Biochemist: The target is a DUF1653 domain-containing protein from the Terrabacteria group.

Target sequence: MQELQIGRVYRHFKGDYYLVEGLAHDSESGVPCVIYRKLYGDGGLWVRPLEMFLSRVDREKYPEVRQEYRFQLQEIASVAHHGE

Starting minibinder: GLSPDLAEILRRALARMRRHAPGYDEAIFRRVERRFRRDALRSRTSLELLLAGARALNRIGLRYGVEPEDTRVAVRHSVDEVREASADIARRRQ

Structure prediction before any mutation:
């Protein structure tokens, strides 16, 4: 089971990282879409239907990928400097 | 304030961009590094710091004409390093 976490970093199975900035609905079809930003290059915004964003890696096409989901939520522990 | 070790990881990642930069310029690097240090001091979470680092790496890559693939790999590695280091620090403080 996977639920979208807005404001969090996801790793695409090819190794790149993205920040999920929000969820929007296509104004014509009503399909919910994930709005996400590349953490590399121009930092451009991209959109993908929610179902596709949450989908699993195609193991027949990518048998060596160990990541289960095409975009995998990354746990990044928040550690503060003690001087604060 | 976030652990200085996390900011240093990202500073070192910025420095490593040099090997991918045909047009390396020390003065430009120092300017981007100073901006990164300022952003790092303002960061309240490891995520904010990581995002500041990614922006700095991308700016370095653009300014020096680094191949987009090399910049992308540098960003990926910096995220991996920060994620691993922050997890280690959190464990040691438990």
């Amino acid at each position: 089971m996977q639920e979208l976490q807005i404001g969090r970093v996801y790793r695409h199975f090819k190794g790149d990282y993205y920040l999920v900035e929000g969820l929007a609905h296509d104004s014509e079809s009503g399909v919910p879409c994930v709005i996400y930003r590349k953490l590399y290059g121009d930092g451009g915004l991209w959109v993908r239907p929610l179902e596709m964003f949450l989908s699993r890696v195609d193991r027949e096409k990518y048998p060596e990928v160990r990541q289960e989901y095409r975009f995998q939520l990354q746990e990044i522990a928040s550690v503060a400097h003690h001087g604060e | 304030g976030l652990s200085p070790d996390l900011a240093e990881i990202l500073r070192r990642a910025l420095a490593r961009m040099r090997r991918h930069a045909p047009g390396y310029d020390e003065a430009i690097f120092r300017r981007v590094e100073r901006r990164f240090r300022r952003d790092a001091l303002r960061s309240r979470t490891s995520l904010e710091l990581l995002l500041a680092g990614a922006r700095a790496l991308n700016r370095i890559g653009l300014r020096y004409g680094v191949e987009p693939e090399d910049t992308r790999v540098a960003v990926r590695h910096s995220v991996d390093e920060v994620r691993e280091a922050s997890a280690d620090i959190a464990r040691r403080r438990q």

Structural biologist: All structures and binding changes here come from computed models of each mutant, not from measurements.

Biochemist: How does L2G/N58D/R83E stack up against the starting binder?

Structural biologist: Behind it, by prediction, with no reliable placement on the target. Originally, binder N58 hydrogen-bonds to the backbone of target L39 and G41 and lies against Y40. Binder R83 hydrogen-bonds to target Q74 and touches I76, while binder L2 only grazes the target's tail. New negative charges may suit these sites poorly, but no single edit can be blamed.

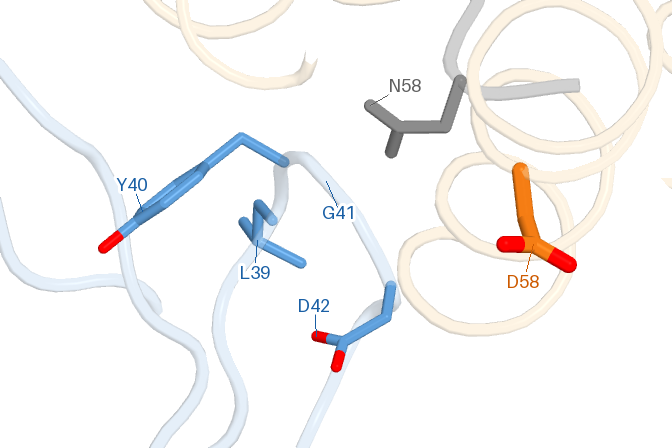
N58D near target L39, Y40, G41 and D42, with the old side chain gray, the new one orange and target residues blue. Here and below, any dashes link polar atoms that lie close in one sampled model; the text goes by what most predictions agree on, which may be fewer bonds.

Biochemist: Does S46H/N58F/R76K enhance binding?

Structural biologist: No, predicted binding drops, and the pose is uncertain. Binder S46 and N58 both hydrogen-bond to target backbone, S46 at A77 and V79, and bulky rings could disrupt that fit. Binder R76, lying against target G15 and Y17, changes too, so the cause stays open.

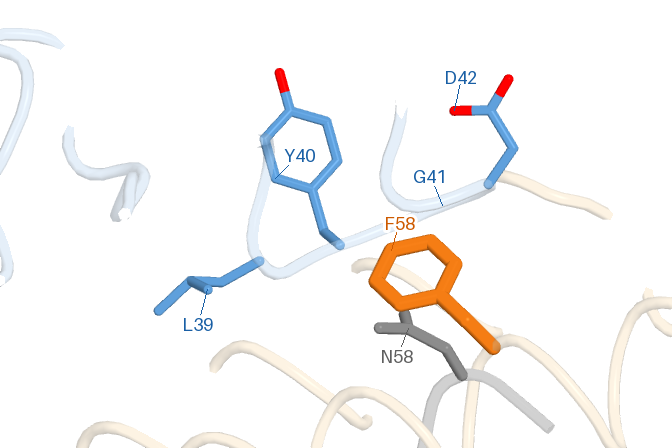
N58F laid onto the earlier pose, near target L39, Y40, G41 and D42.

Biochemist: Does R72E/A90L/R93W compromise binding?

Structural biologist: Yes, in the model, which finds no trustworthy arrangement. Binder R72, on helix 4, forms a salt bridge with target D16 and rests against Y40, so glutamate could bring repulsion. But the mutant also enlarges binder A90, near target A77 and V79, and replaces binder R93, which hydrogen-bonds to the target's A80 backbone.

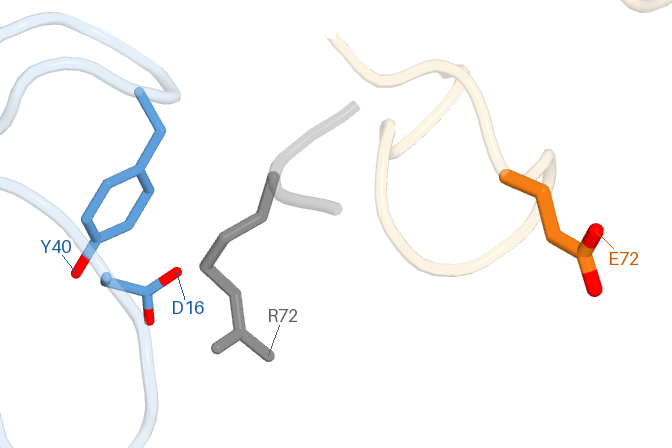
R72E laid onto the earlier pose, near target D16 and Y40.

Biochemist: How does R72L compare?

Structural biologist: It is predicted to fall behind, with no settled pose. Leucine could offer target Y40 a nonpolar surface, but cannot pair with D16, which suggests the charge matters.

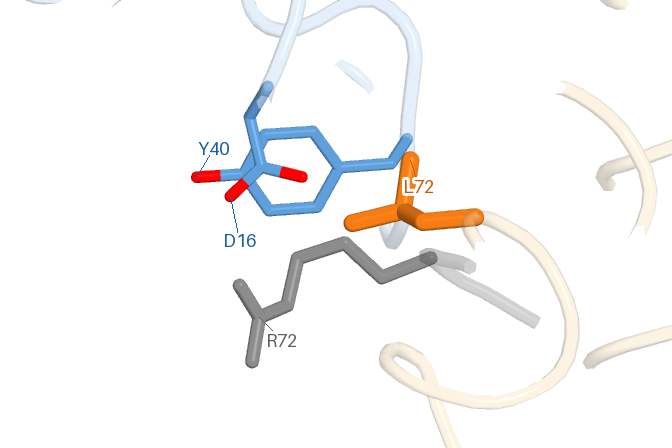
R72L laid onto the earlier pose, near target D16 and Y40.

Biochemist: Does R72M enhance binding?

Structural biologist: No, computed binding falls, and placement is again uncertain. Methionine resembles arginine's long, flexible stem without its charged tip, so reach alone seems insufficient beside target D16.

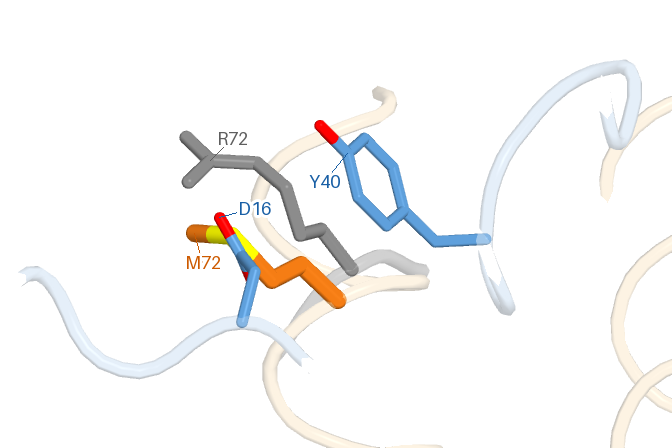
R72M laid onto the earlier pose, near target D16 and Y40.

Biochemist: Does R83I compromise binding?

Structural biologist: No, it's a large predicted improvement. This helix 4 position gives up its hydrogen bond to target Q74, but isoleucine nestles against Y17, Q74 and I76. A compact hydrophobic side chain probably suits the aromatic and aliphatic surface better than a charged one. This mutant becomes the parent sequence, the basis for further edits and comparisons.

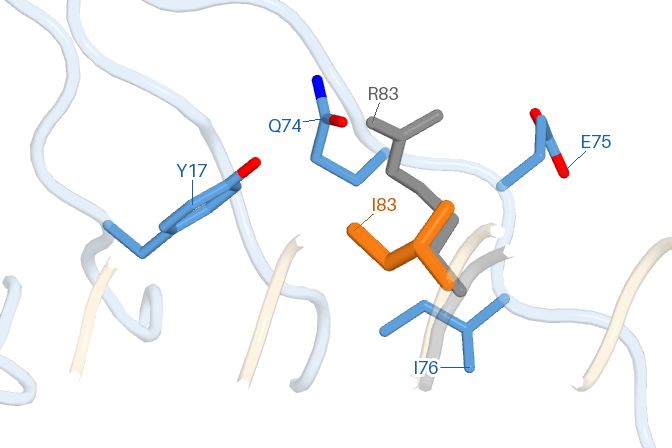
R83I near target Y17, Q74, E75 and I76.

Biochemist: How does V79I in the binder stack up against the parent sequence?

Structural biologist: Roughly level in the prediction. Valine touches target Y17, and the longer isoleucine also reaches L39. Meanwhile binder V75, a helical turn away, loses touch with target L39 and Y40. Gain and loss may cancel, and the edit is not kept here.

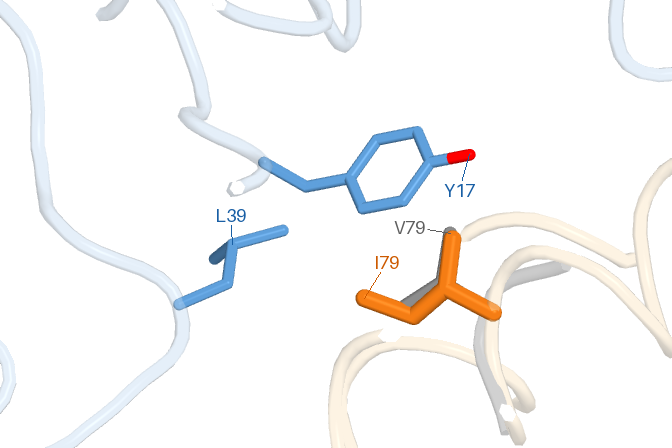
Binder V79I near target Y17 and L39.

Biochemist: Does D80P enhance binding?

Structural biologist: No, predicted binding falls sharply, with no dependable pose. Binder D80 hydrogen-bonds to target Y17. Proline cannot replace that bond and, lacking a backbone NH, may also distort helix 4.

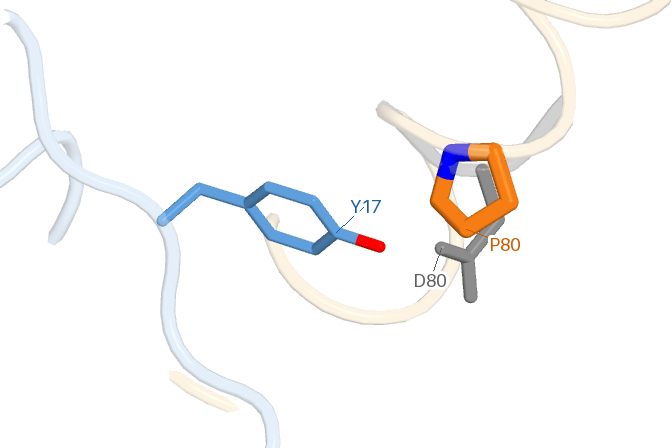
D80P near target Y17.

Biochemist: Does L6F/L51F/R72K compromise binding?

Structural biologist: Yes, severely in the model, and the binder's position is unresolved. Binder L6 skims target V79 and binder L51 contacts target L39, so phenylalanines might crowd either spot. Lysine keeps the charge facing target D16 but changes its geometry. We cannot tell whether lysine alone would be tolerated.

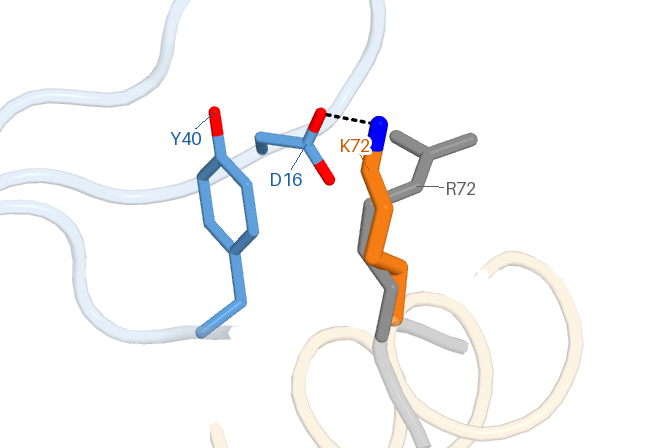
R72K near target D16 and Y40.

Biochemist: Where does R44Y/L50Y/R76H stand?

Structural biologist: Far behind the parent sequence, by prediction, without a credible pose. Binder R44 has no lasting target contact, and binder L50 only brushes target L39 and I76. Tyrosine may be too bulky there, or histidine too short to replace binder R76 beside target G15, but the edits aren't separable.

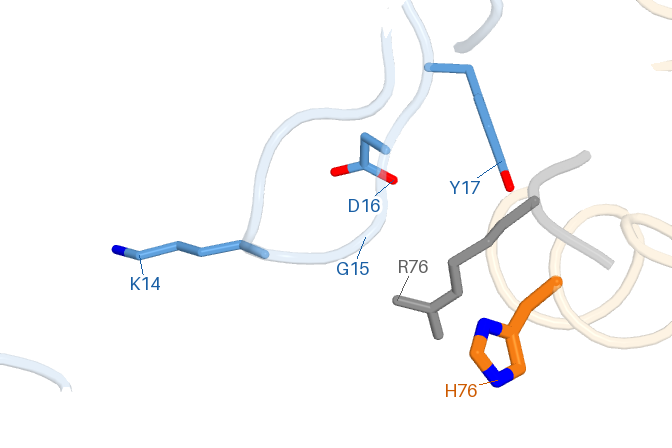
R76H laid onto the earlier pose, near target K14, G15, D16 and Y17.

Biochemist: Does V73R/V79I/S86A enhance binding?

Structural biologist: Yes, it enhances predicted binding, and all three edits join the parent sequence. Binder position 73 makes no persistent target contact either way. Binder I79 again adds target L39 at the expense of binder V75's contacts. Binder A86 still touches target A77, without serine's hydrogen bond to its backbone. V79I alone was neutral, so the other edits or the combination presumably matter. Alanine favors helices, but the contacts don't explain the gain.

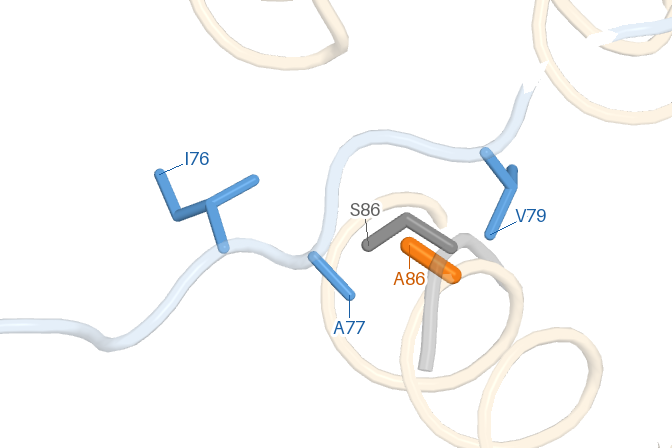
S86A near target I76, A77 and V79.

Biochemist: Does D80P compromise binding in this parent sequence?

Structural biologist: Yes, the predicted loss is large. Proline touches target Y17 without hydrogen-bonding to it, and the pose shifts. Binder L50 and A54 replace L51 against target L39, binder S46 loses its bond to the target's A77 backbone, and binder L6 leaves target V79. The missing bond to Y17 and helix strain are both plausible causes.

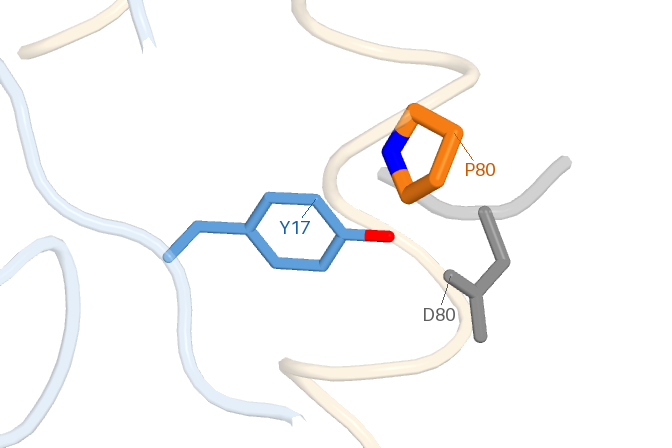
D80P near target Y17.

Biochemist: How does I83N measure up?

Structural biologist: Far behind in the prediction, with no reliable docking. Asparagine is similar in size to isoleucine but polar. Together with the arginine comparison, this suggests that the patch formed by target Y17, Q74 and I76 prefers a hydrophobic partner.

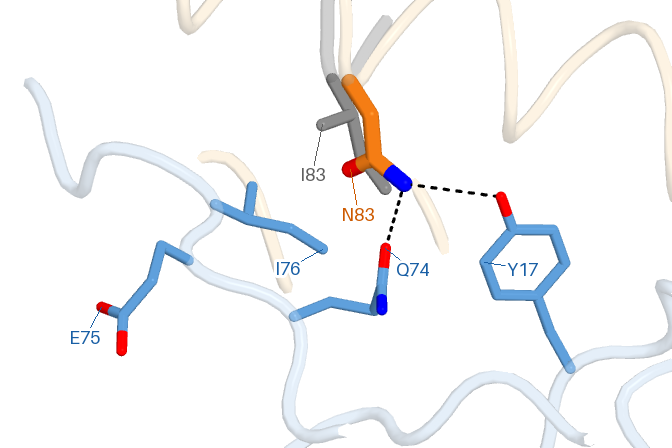
I83N near target Y17, Q74, E75 and I76.

Biochemist: Does I89A enhance binding?

Structural biologist: No, it reduces modelled binding. Binder I89, late in helix 4, leans on target V79. Alanine makes no stable contact, and binder L6 loses that valine too. Some nonpolar bulk probably helps hold this stretch of the target's tail.

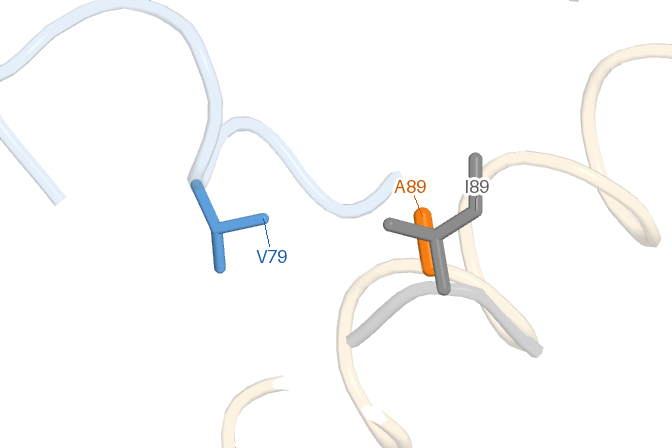
I89A near target V79.

Biochemist: Does R72N compromise binding?

Structural biologist: Yes, heavily, as computed. Asparagine stays against target Y40 and hydrogen-bonds to the G41 backbone, but the D16 salt bridge disappears. Binder N58 also loses its bond to target L39, and binder L6 its contact with target V79, though binder L47 gains target L19. A neutral hydrogen bond seems a poor substitute for the charge pair.

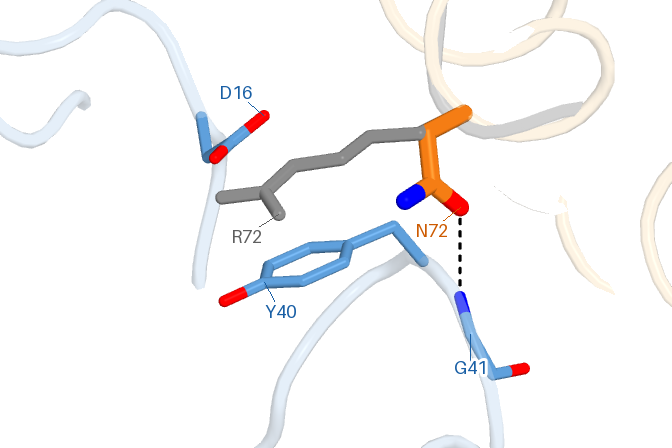
R72N near target D16, Y40 and G41.

Biochemist: How does N58L stack up?

Structural biologist: Far behind, by prediction. Leucine at this helix 3 position touches target L39 and Y40, but cannot hydrogen-bond to the L39 and G41 backbone. Binder L51 and I83 lose target L39 and I76, respectively, while binder D5 and I9 pick up target V79. With size nearly unchanged, the loop's backbone probably needs asparagine's amide.

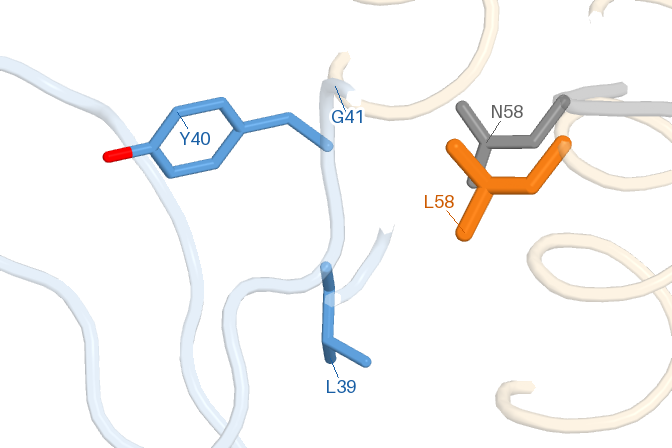
N58L near target L39, Y40 and G41.

Biochemist: Does R72A enhance binding?

Structural biologist: No, predicted binding is much weaker. Alanine still touches target Y40, and binder R76 gains contact with target Y17, but position 72 no longer reaches D16. Every single replacement of R72 so far removes the positive charge and scores worse, pointing to the salt bridge.

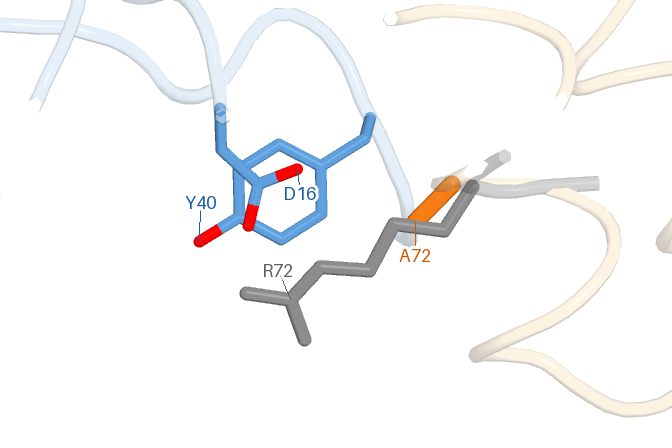
R72A near target D16 and Y40.

Biochemist: Does S3G/V75Q/R93F compromise binding?

Structural biologist: Yes, greatly in the model. Binder position 3 grazes target V79 before and after, while F93 loses arginine's faint contact with it. Binder V75 hardly meets target L39, whereas glutamine reaches Y40 and hydrogen-bonds to the G41 backbone. However, binder N58 loses Y40 and its bond to L39, binder R72 loses its snug fit against target D16, and binder R55 nears the like-charged target R37. Glutamine may disturb its neighbors, though no mutant isolates it.

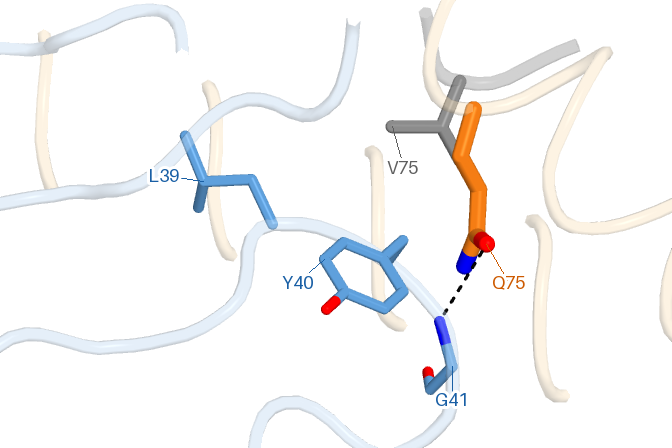
V75Q near target L39, Y40 and G41.

Biochemist: How does L6G compare with the parent sequence?

Structural biologist: Far ahead in the prediction, so it is kept. Leucine in helix 1 rests against target V79, while glycine only brushes A80 and H81. The new bonds form nearby: the backbone of binder G1 hydrogen-bonds to target H82, and binder S3 to the backbone of target A80 and H81. Binder S46 loses its bond to target A77, and binder I83 and A86 lose contact with target I76 and A77, respectively. Removing the side chain may let the target's tail settle against the binder's N-terminus.

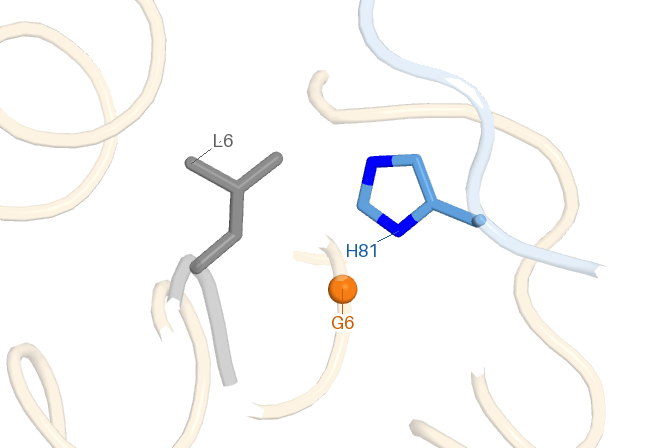
L6G near target H81, with the old binder laid onto the new pose.

Biochemist: Which design comes out best overall?

Structural biologist: The one carrying L6G/V73R/V79I/R83I/S86A. It is predicted to bind far better than the start, with a confidently modelled interface.

Final sequence: GLSPDGAEILRRALARMRRHAPGYDEAIFRRVERRFRRDALRSRTSLELLLAGARALNRIGLRYGVEPEDTRRAVRHSIDEVIEAAADIARRRQ

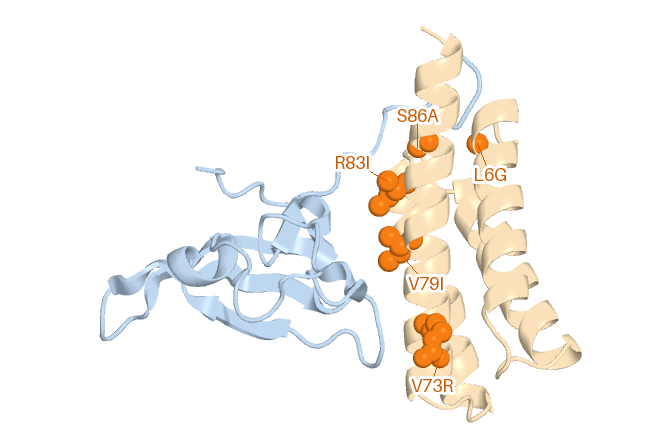
The whole final complex, with the target pale blue, the binder pale orange and side chains that differ from the start as orange spheres.

Biochemist: What does this target want from a binder?

Structural biologist: The predictions favor a hydrophobic patch with specific polar anchors around it. At binder position 83 they prefer isoleucine, against target Y17 and Q74, to arginine or asparagine. Binder I79 and L51 cover target L39, although valine at 79 does about as well in the direct comparison.

For anchors, they favor binder R72 pairing with target D16, joined by R76 in the final model, and binder N58 bonding to the backbone of target L39 and G41. Binder D80 bonds to target Y17, though only proline tests that position.

Along the target's tail, they favor nonpolar bulk at binder 89 against target V79, and glycine over leucine at binder 6. That apparently leaves room for the binder's N-terminus and the region around its S46 to hydrogen-bond with target H81 and H82.

The changes to avoid, by these predictions, are removing the positive charge at binder 72, replacing the amide at 58, putting a polar residue at 83, trimming 89 to alanine and placing proline at 80 in helix 4.